User: The target is a nucleotidyltransferase domain-containing protein from Cyanophyceae.

Target sequence: MKSLQSLSQLPISNTLEACKTVLVSHYGQRLKGLILFGSAARQEMTDASDIDLLAVLPSKLDHVQELSTLVDLIYPLELEATHWISIKPAAQDEFEAGSTQLYRNIQKEGIHLL

Starting minibinder: SADEEFLAHFAEVVEALPGAEPFLPEPVRDGRISDETFERFMEAFSEAYGGDEEALDLLQRLLRARRRAKAQ

Folding the sequences together gives this model.
């Protein structure tokens, strides 16, 4: 079971729940996945680590435009968080295909927040 | 200042990503570039570097800095 329980750190869990709420509110059913990855997902997080998130969205994605939208949505949460939030959009078909090493690593290690 | 941070980071991104030089900021009045100029930069960036993960990481830092600068 991927879940916020496996991370058991209150500040990051609160930040993750806030991110989920904001993104679900904005995207609704278009948010096909929200996945924590990187050092937080490996339980190797330090004070210097970012919180790494992947937002899986429908295919035919303009990555730059969607990144701009994601940054605007997350920025108020970053102001109150103890870590920077690194968020990446991913087209659903490319993520599911494992088209890059990053996506394959996330498939192995990621924690699904949806 | 937040404006100086943004402009320094913007210059760094332009220098690291060839093809973005035409979007170097006009003479700084308040330590920023216009929304119109930044939007044109975003379009050119998207055409040249959309999907490049390293480029997108740099862009996220730039977008953060711009948000901070505009909040002043």
């Amino acid at each position: 079971m991927k879940s916020l329980q496996s991370l058991s750190q209150l500040p990051i869990s609160n930040t993750l729940e806030a991110c989920k709420t904001v993104l679900v509110s904005h995207y609704g059913q278009r948010l096909k996945g929200l996945i924590l990855f990187g050092s937080a997902a490996r339980q190797e997080m330090t004070d210097a680590s970012d919180i790494d998130l992947l937002a899986v969205l429908p295919s035919k994605l303009d990555h730059v435009q969607e990144l701009s939208t994601l940054v605007d949505l997350i920025y108020p949460l970053e102001l109150e968080a103890t870590h920077w939030i690194s968020i990446k959009p991913a087209a659903q078909d490319e993520f599911e295909a494992g088209s890059t090493q990053l996506y394959r690593n996330i498939q192995k290690e990621g924690i699904h927040l949806l | 200042s937040a404006d100086e941070e943004f402009l320094a980071h913007f210059a760094e991104v332009v220098e690291a990503l060839p093809g973005a030089e035409p979007f170097l900021p006009e003479p700084v009045r308040d330590g920023r570039i216009s929304d119109e100029t930044f939007e044109r930069f975003m379009e050119a960036f998207s055409e040249a570097y959309g999907g490049d993960e390293e480029a997108l990481d740099l862009l996220q830092r730039l977008l953060r800095a711009r948000r901070r600068a505009k909040a002043q």

Expert: All structures and outcomes here are computed predictions, not experimental measurements.

User: The first step pairs M42F with L59V. The binder's Met42 and Leu59 both rest against the target's Val64, and Leu59 also meets its Leu67. What happens?

Expert: The predicted effect is strongly negative. No reliable bound arrangement emerges. The ring may crowd this hydrophobic patch, or the shorter valine may leave a gap.

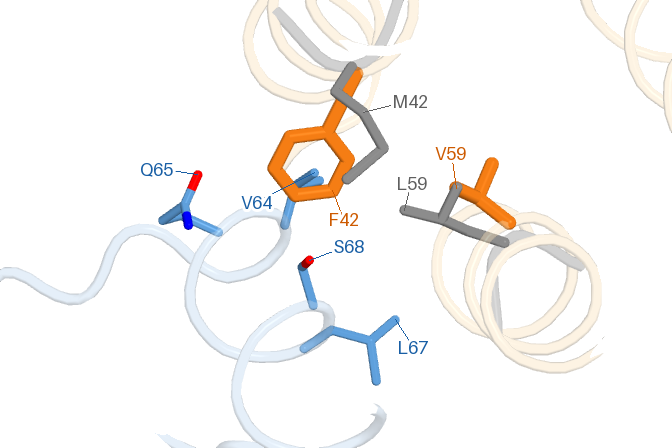
M42F and L59V, overlaid on the earlier pose near target Val64 and Leu67, with old side chains gray, new ones orange and target residues blue. These views use one predicted model apiece and draw its polar contacts as dashes; some don't hold up in repeat predictions, and the text doesn't count them.

User: What about L56M? The binder's Leu56 lies against target Val64 and Leu67.

Expert: The predicted effect is neutral, so the starting design remains the incumbent. Methionine keeps these contacts and adds target His63, suggesting that either hydrophobic chain fits.

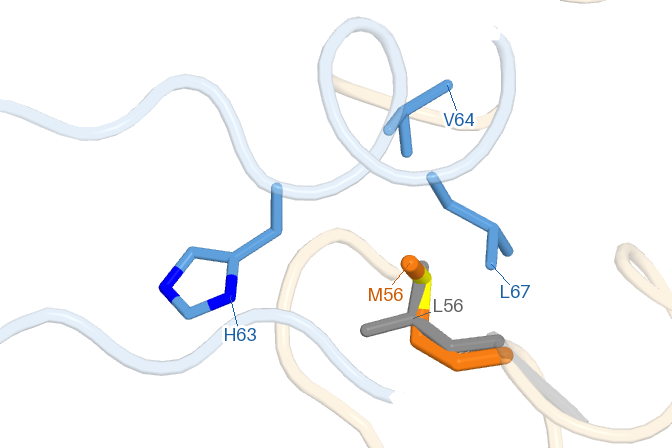
L56M beside target His63, Val64 and Leu67.

User: Next come E39H and R64N. The binder's Glu39 has no lasting contact. Its Arg64 touches target Trp84, forms a salt bridge with Glu78 and hydrogen-bonds to the Ile85 backbone.

Expert: The pair has a negative predicted effect and is dropped. The pose becomes uncertain. Asparagine may be too short to replace arginine's contacts, though His39 could contribute.

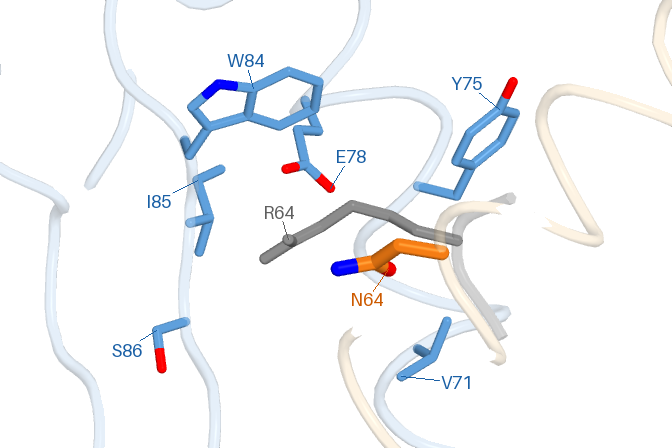
R64N near target Glu78, Trp84 and Ile85.

User: And L63M, where the binder's leucine sits against target Leu67, Ser68 and Val71?

Expert: Here the predicted effect is negative. Methionine keeps those neighbors, but binder Ser46 loses its hydrogen bond to target Asp62, Glu53 its salt bridge to target Lys88, and Leu56 its contact with target Leu67. Leucine's branched shape may seat the helix better.

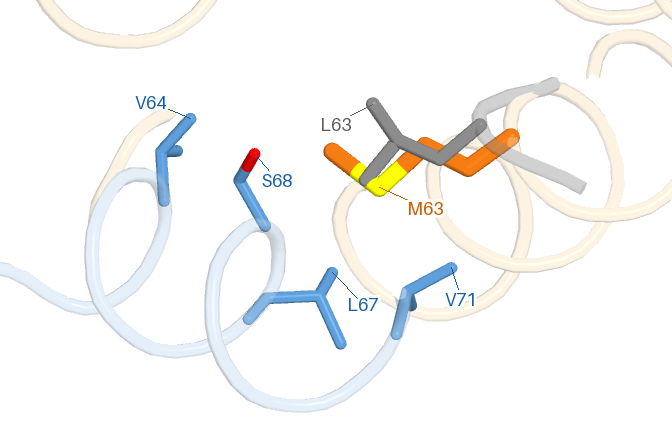
L63M among target Leu67, Ser68 and Val71.

User: R67I replaces a binder arginine that pairs with target Asp72 and leans on Tyr75.

Expert: Its predicted effect is positive, making this the incumbent. Isoleucine keeps the Tyr75 contact without the salt bridge. A compact hydrophobic chain may suit the ring, while an exposed charge pair often contributes little.

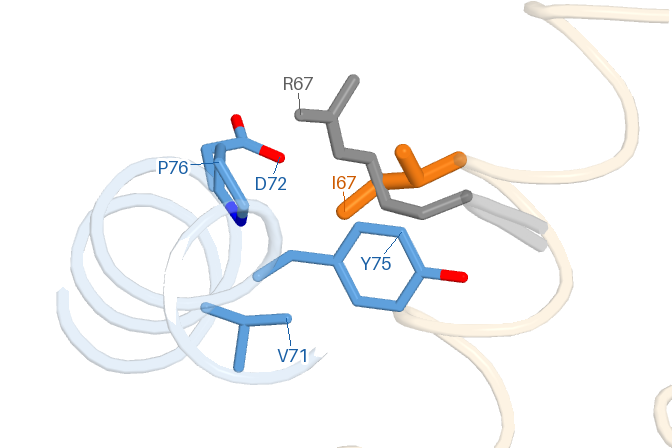
R67I beside target Asp72 and Tyr75.

User: How does I67V fare at that same contact with target Tyr75?

Expert: The predicted effect is negative, and isoleucine stays. Valine still touches Tyr75 but, being a carbon smaller, probably covers it less well.

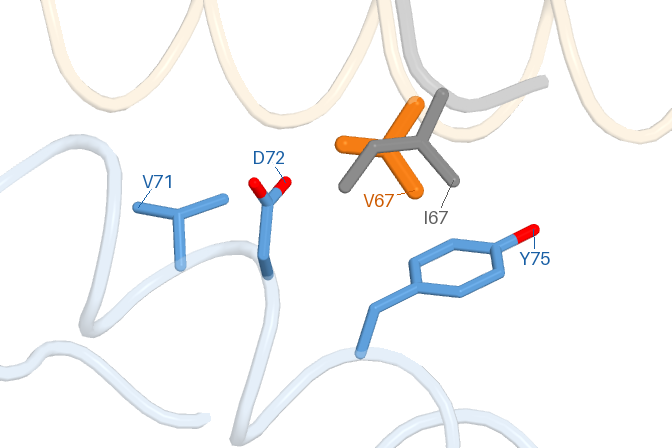
I67V near target Val71, Asp72 and Tyr75.

User: Now M42K with R64F. Binder Met42 touches target Val64, while binder Arg64 meets target Tyr75 and Trp84 and bonds to Glu78 and the Ile85 backbone.

Expert: Together they have a positive predicted effect and are carried forward. Lys42 keeps its neighbor and hydrogen-bonds to target Ser68. Phe64 gives up the polar bonds and nestles among target Tyr75, Glu78, Leu79 and Trp84, while binder Gln60 and Arg61 also reach Trp84. A ring plausibly suits this largely hydrophobic patch, though either replacement could account for the gain.

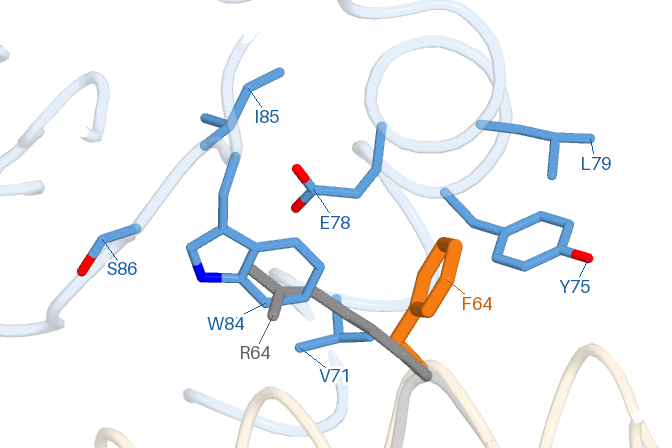
R64F among target Tyr75, Glu78, Leu79 and Trp84.

User: What of K42I with R61K? Binder Lys42 contacts target Val64 and Ser68, and binder Arg61 lies on target Trp84.

Expert: This step's predicted effect is negative. Lys61 still meets Trp84, but Ile42 only grazes Val64 and cannot make the hydrogen bond to Ser68. Lost reach may matter, although the two replacements are not separated here.

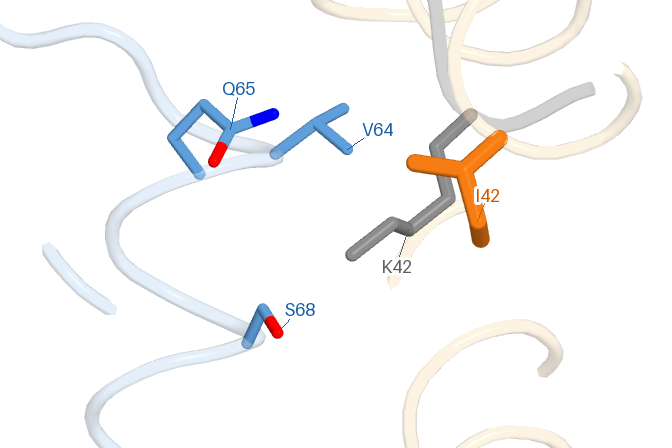
K42I near target Val64 and Ser68.

User: V14S and A71S change residues in the binder's first and fourth helices, neither in steady contact with the target.

Expert: The predicted effect is positive, and both join the incumbent. Ser14 makes no lasting contact, Ser71 just brushes target Tyr75, and binder Glu53 settles against target Lys88. These small changes do not clearly explain the gain.

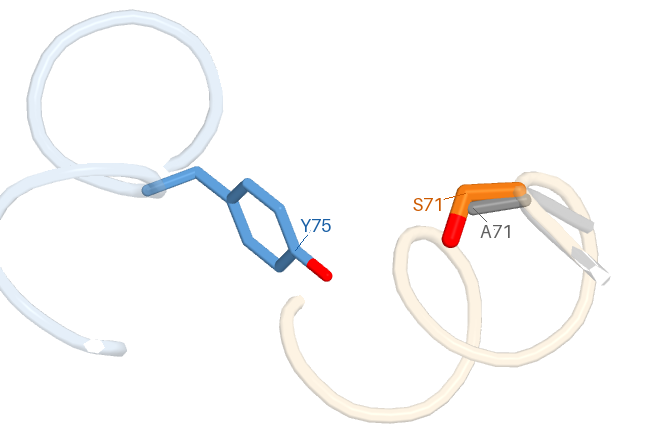
A71S near target Tyr75.

User: Then I67R with R68A? Binder Ile67 now touches target Val71, Asp72 and Tyr75, and binder Arg68 spans target Tyr75 and Leu79.

Expert: The prediction is for a negative effect. Arg67 regains the Asp72 salt bridge but loses Val71, and Ala68 falls short of Leu79. Binder Gln60 also loses a hydrogen bond to target Glu78. Less coverage of the hydrophobic surface may be responsible.

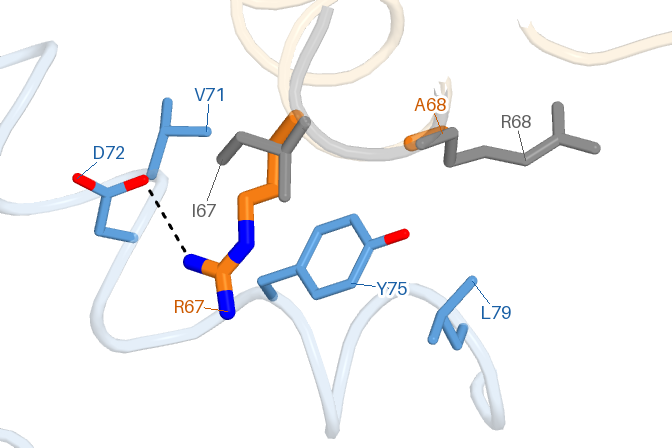
I67R and R68A beside target Asp72, Tyr75 and Leu79.

User: Suppose I67R, at that same site, comes with A20L, in a binder loop without steady target contact.

Expert: The predicted effect is about nil, so the incumbent stands. Leu20 stays off the target. Arg67 pairs with target Asp72, and binder Glu53 and Arg61 form salt bridges to target Lys88 and Asp50, but binder Arg68 leaves Leu79. Gains and losses may cancel.

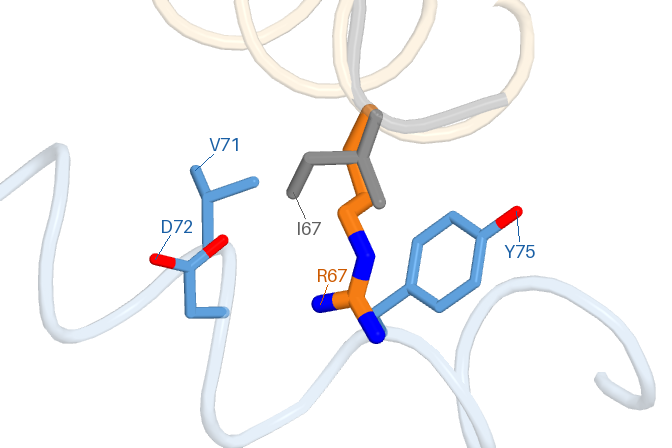
I67R near target Val71, Asp72 and Tyr75.

User: And I67R with A65L? Ala65 shares the binder's fourth helix but has no regular target partner.

Expert: Again the predicted effect is neutral, and neither is kept. Leu65 finds no partner, while Arg67 meets target Asp72 and Tyr75. Isoleucine's earlier advantage may depend on context, or the added leucines may offset its loss.

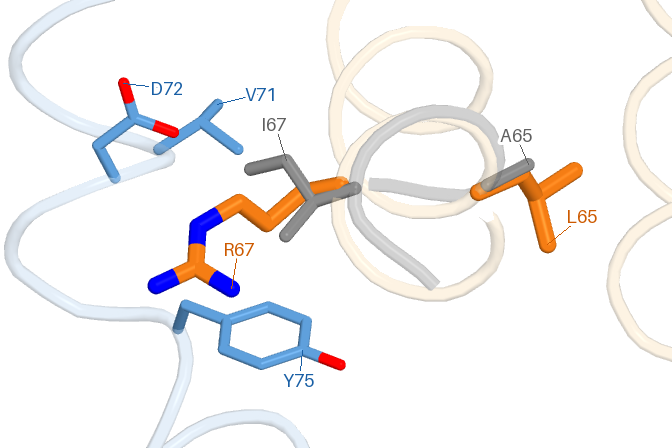
I67R and A65L, with target Val71, Asp72 and Tyr75.

User: What if F64R accompanies I67R? Binder Phe64 sits among target Tyr75, Glu78, Leu79 and Trp84, with binder Ile67 also on Tyr75.

Expert: A large negative effect is predicted. Both arginines recover their salt bridges, but binder position 64 loses Tyr75 and Leu79, and Gln60 loses its contacts with target Glu78 and Trp84. Since I67R is tolerated in some other pairings, removing the ring is the likelier cause.

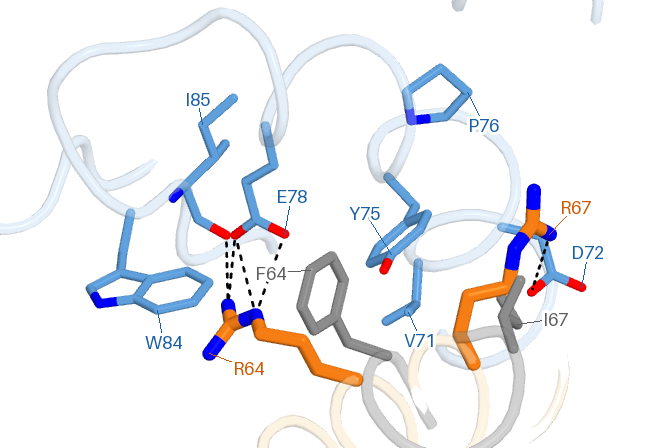
F64R and I67R near target Asp72, Tyr75, Glu78 and Trp84.

User: How about K42I alone? In the incumbent, Lys42 simply rests on target Val64.

Expert: The predicted effect is negative even without R61K. Isoleucine scarcely reaches Val64, so a long, unbranched chain seems to fit better.

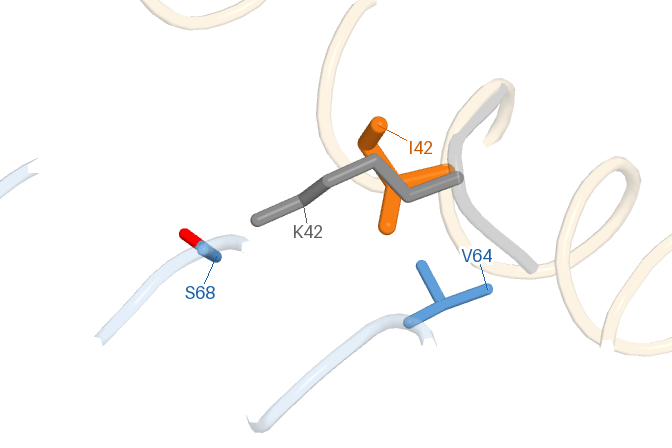
K42I beside target Val64 and Ser68.

User: G50L changes a binder loop glycine that lightly touches target His63 and Val64.

Expert: That gives a negative predicted effect. Leu50 makes no steady contact, and although binder Tyr49 gains target His63, Leu56 loses it and Arg68 loses target Leu79. The loop may need glycine's backbone flexibility.

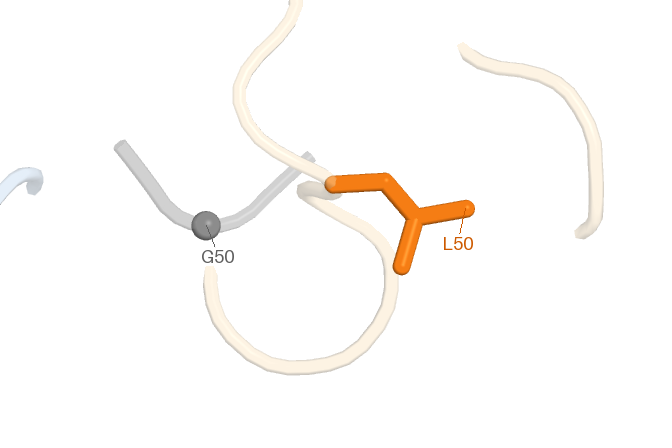
G50L, with the old binder overlaid on the new pose and no target residue near enough to draw.

User: What does F64N do to the binder's contact with target Tyr75, Glu78, Leu79 and Trp84?

Expert: Its predicted effect is negative. Asparagine touches Tyr75 and Trp84 and hydrogen-bonds to Glu78, but both it and binder Arg68 miss Leu79. This single replacement supports the value of a large nonpolar side chain here.

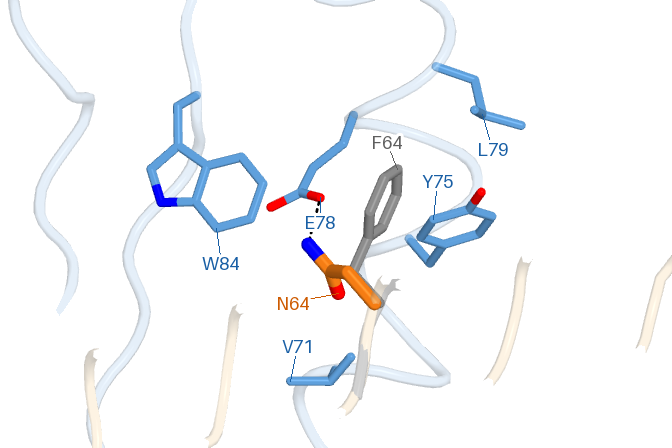
F64N among target Tyr75, Glu78, Leu79 and Trp84.

User: And Q60W? Binder Gln60 touches target Leu67, Val71, Trp84 and Ser86, and hydrogen-bonds to Glu78 and the backbone of Ile85 and Ile87.

Expert: The predicted effect is sharply negative. Tryptophan retains Leu67, Trp84 and Ser86 but loses Val71 and the hydrogen bonds, while binder Phe64 and Arg68 leave target Leu79. Glutamine's amide can both donate and accept hydrogen bonds along the target's strand, which the bulky indole probably cannot reproduce.

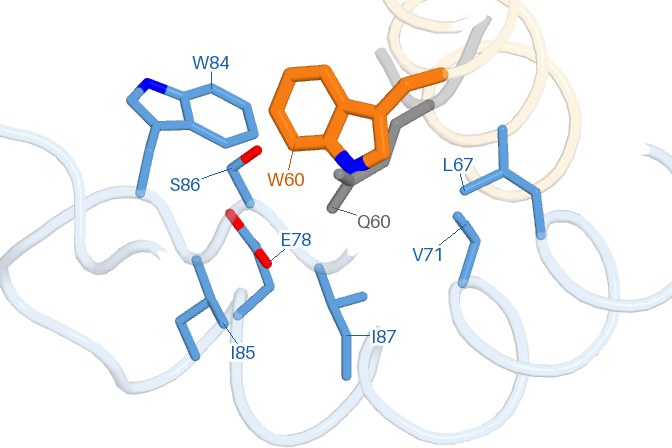
Q60W near target Glu78, Trp84, Ile85 and Ile87.

User: Which design is best overall, and what does this target want?

Expert: The best carries V14S, M42K, R64F, R67I and A71S. It has a confidently modelled interface and a large positive predicted effect relative to the start.

Final sequence: SADEEFLAHFAEVSEALPGAEPFLPEPVRDGRISDETFERFKEAFSEAYGGDEEALDLLQRLLFARIRAKSQ

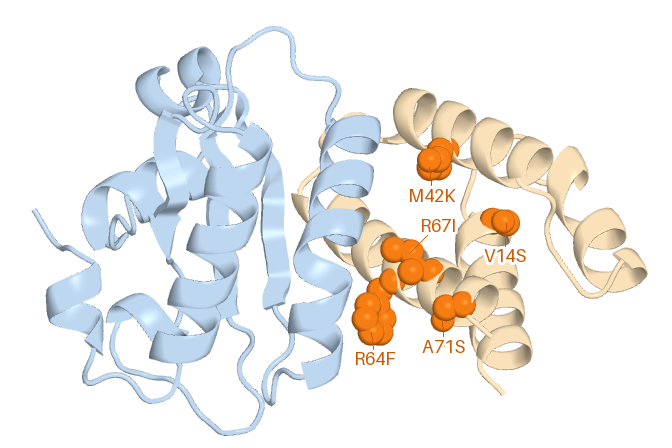
The final complex, with the target pale blue, the binder pale orange and the changed side chains as orange spheres.

The predictions favor an interface carried by the binder's fourth helix, with Gln60 bonding to the target's backbone at Ile85 and Ile87. On one side, binder Leu56, Leu59 and Leu63 cover the target helix bearing His63, Val64, Leu67 and Val71, with methionine tolerated at 56 and a long chain such as Lys42 alongside. Binder Glu53 and Asp57 meet target Lys88, though neither is varied.

On the other side, the predictions favor an aromatic ring at binder position 64, among target Tyr75, Leu79 and Trp84. Ile67 suits the same Tyr75, although arginine can match it in some combinations, and the long Arg68 extends to Leu79. They disfavor tryptophan at binder position 60, methionine at 63, valine at 67, isoleucine at 42, leucine at 50, and trading the ring at 64 for polar bonds.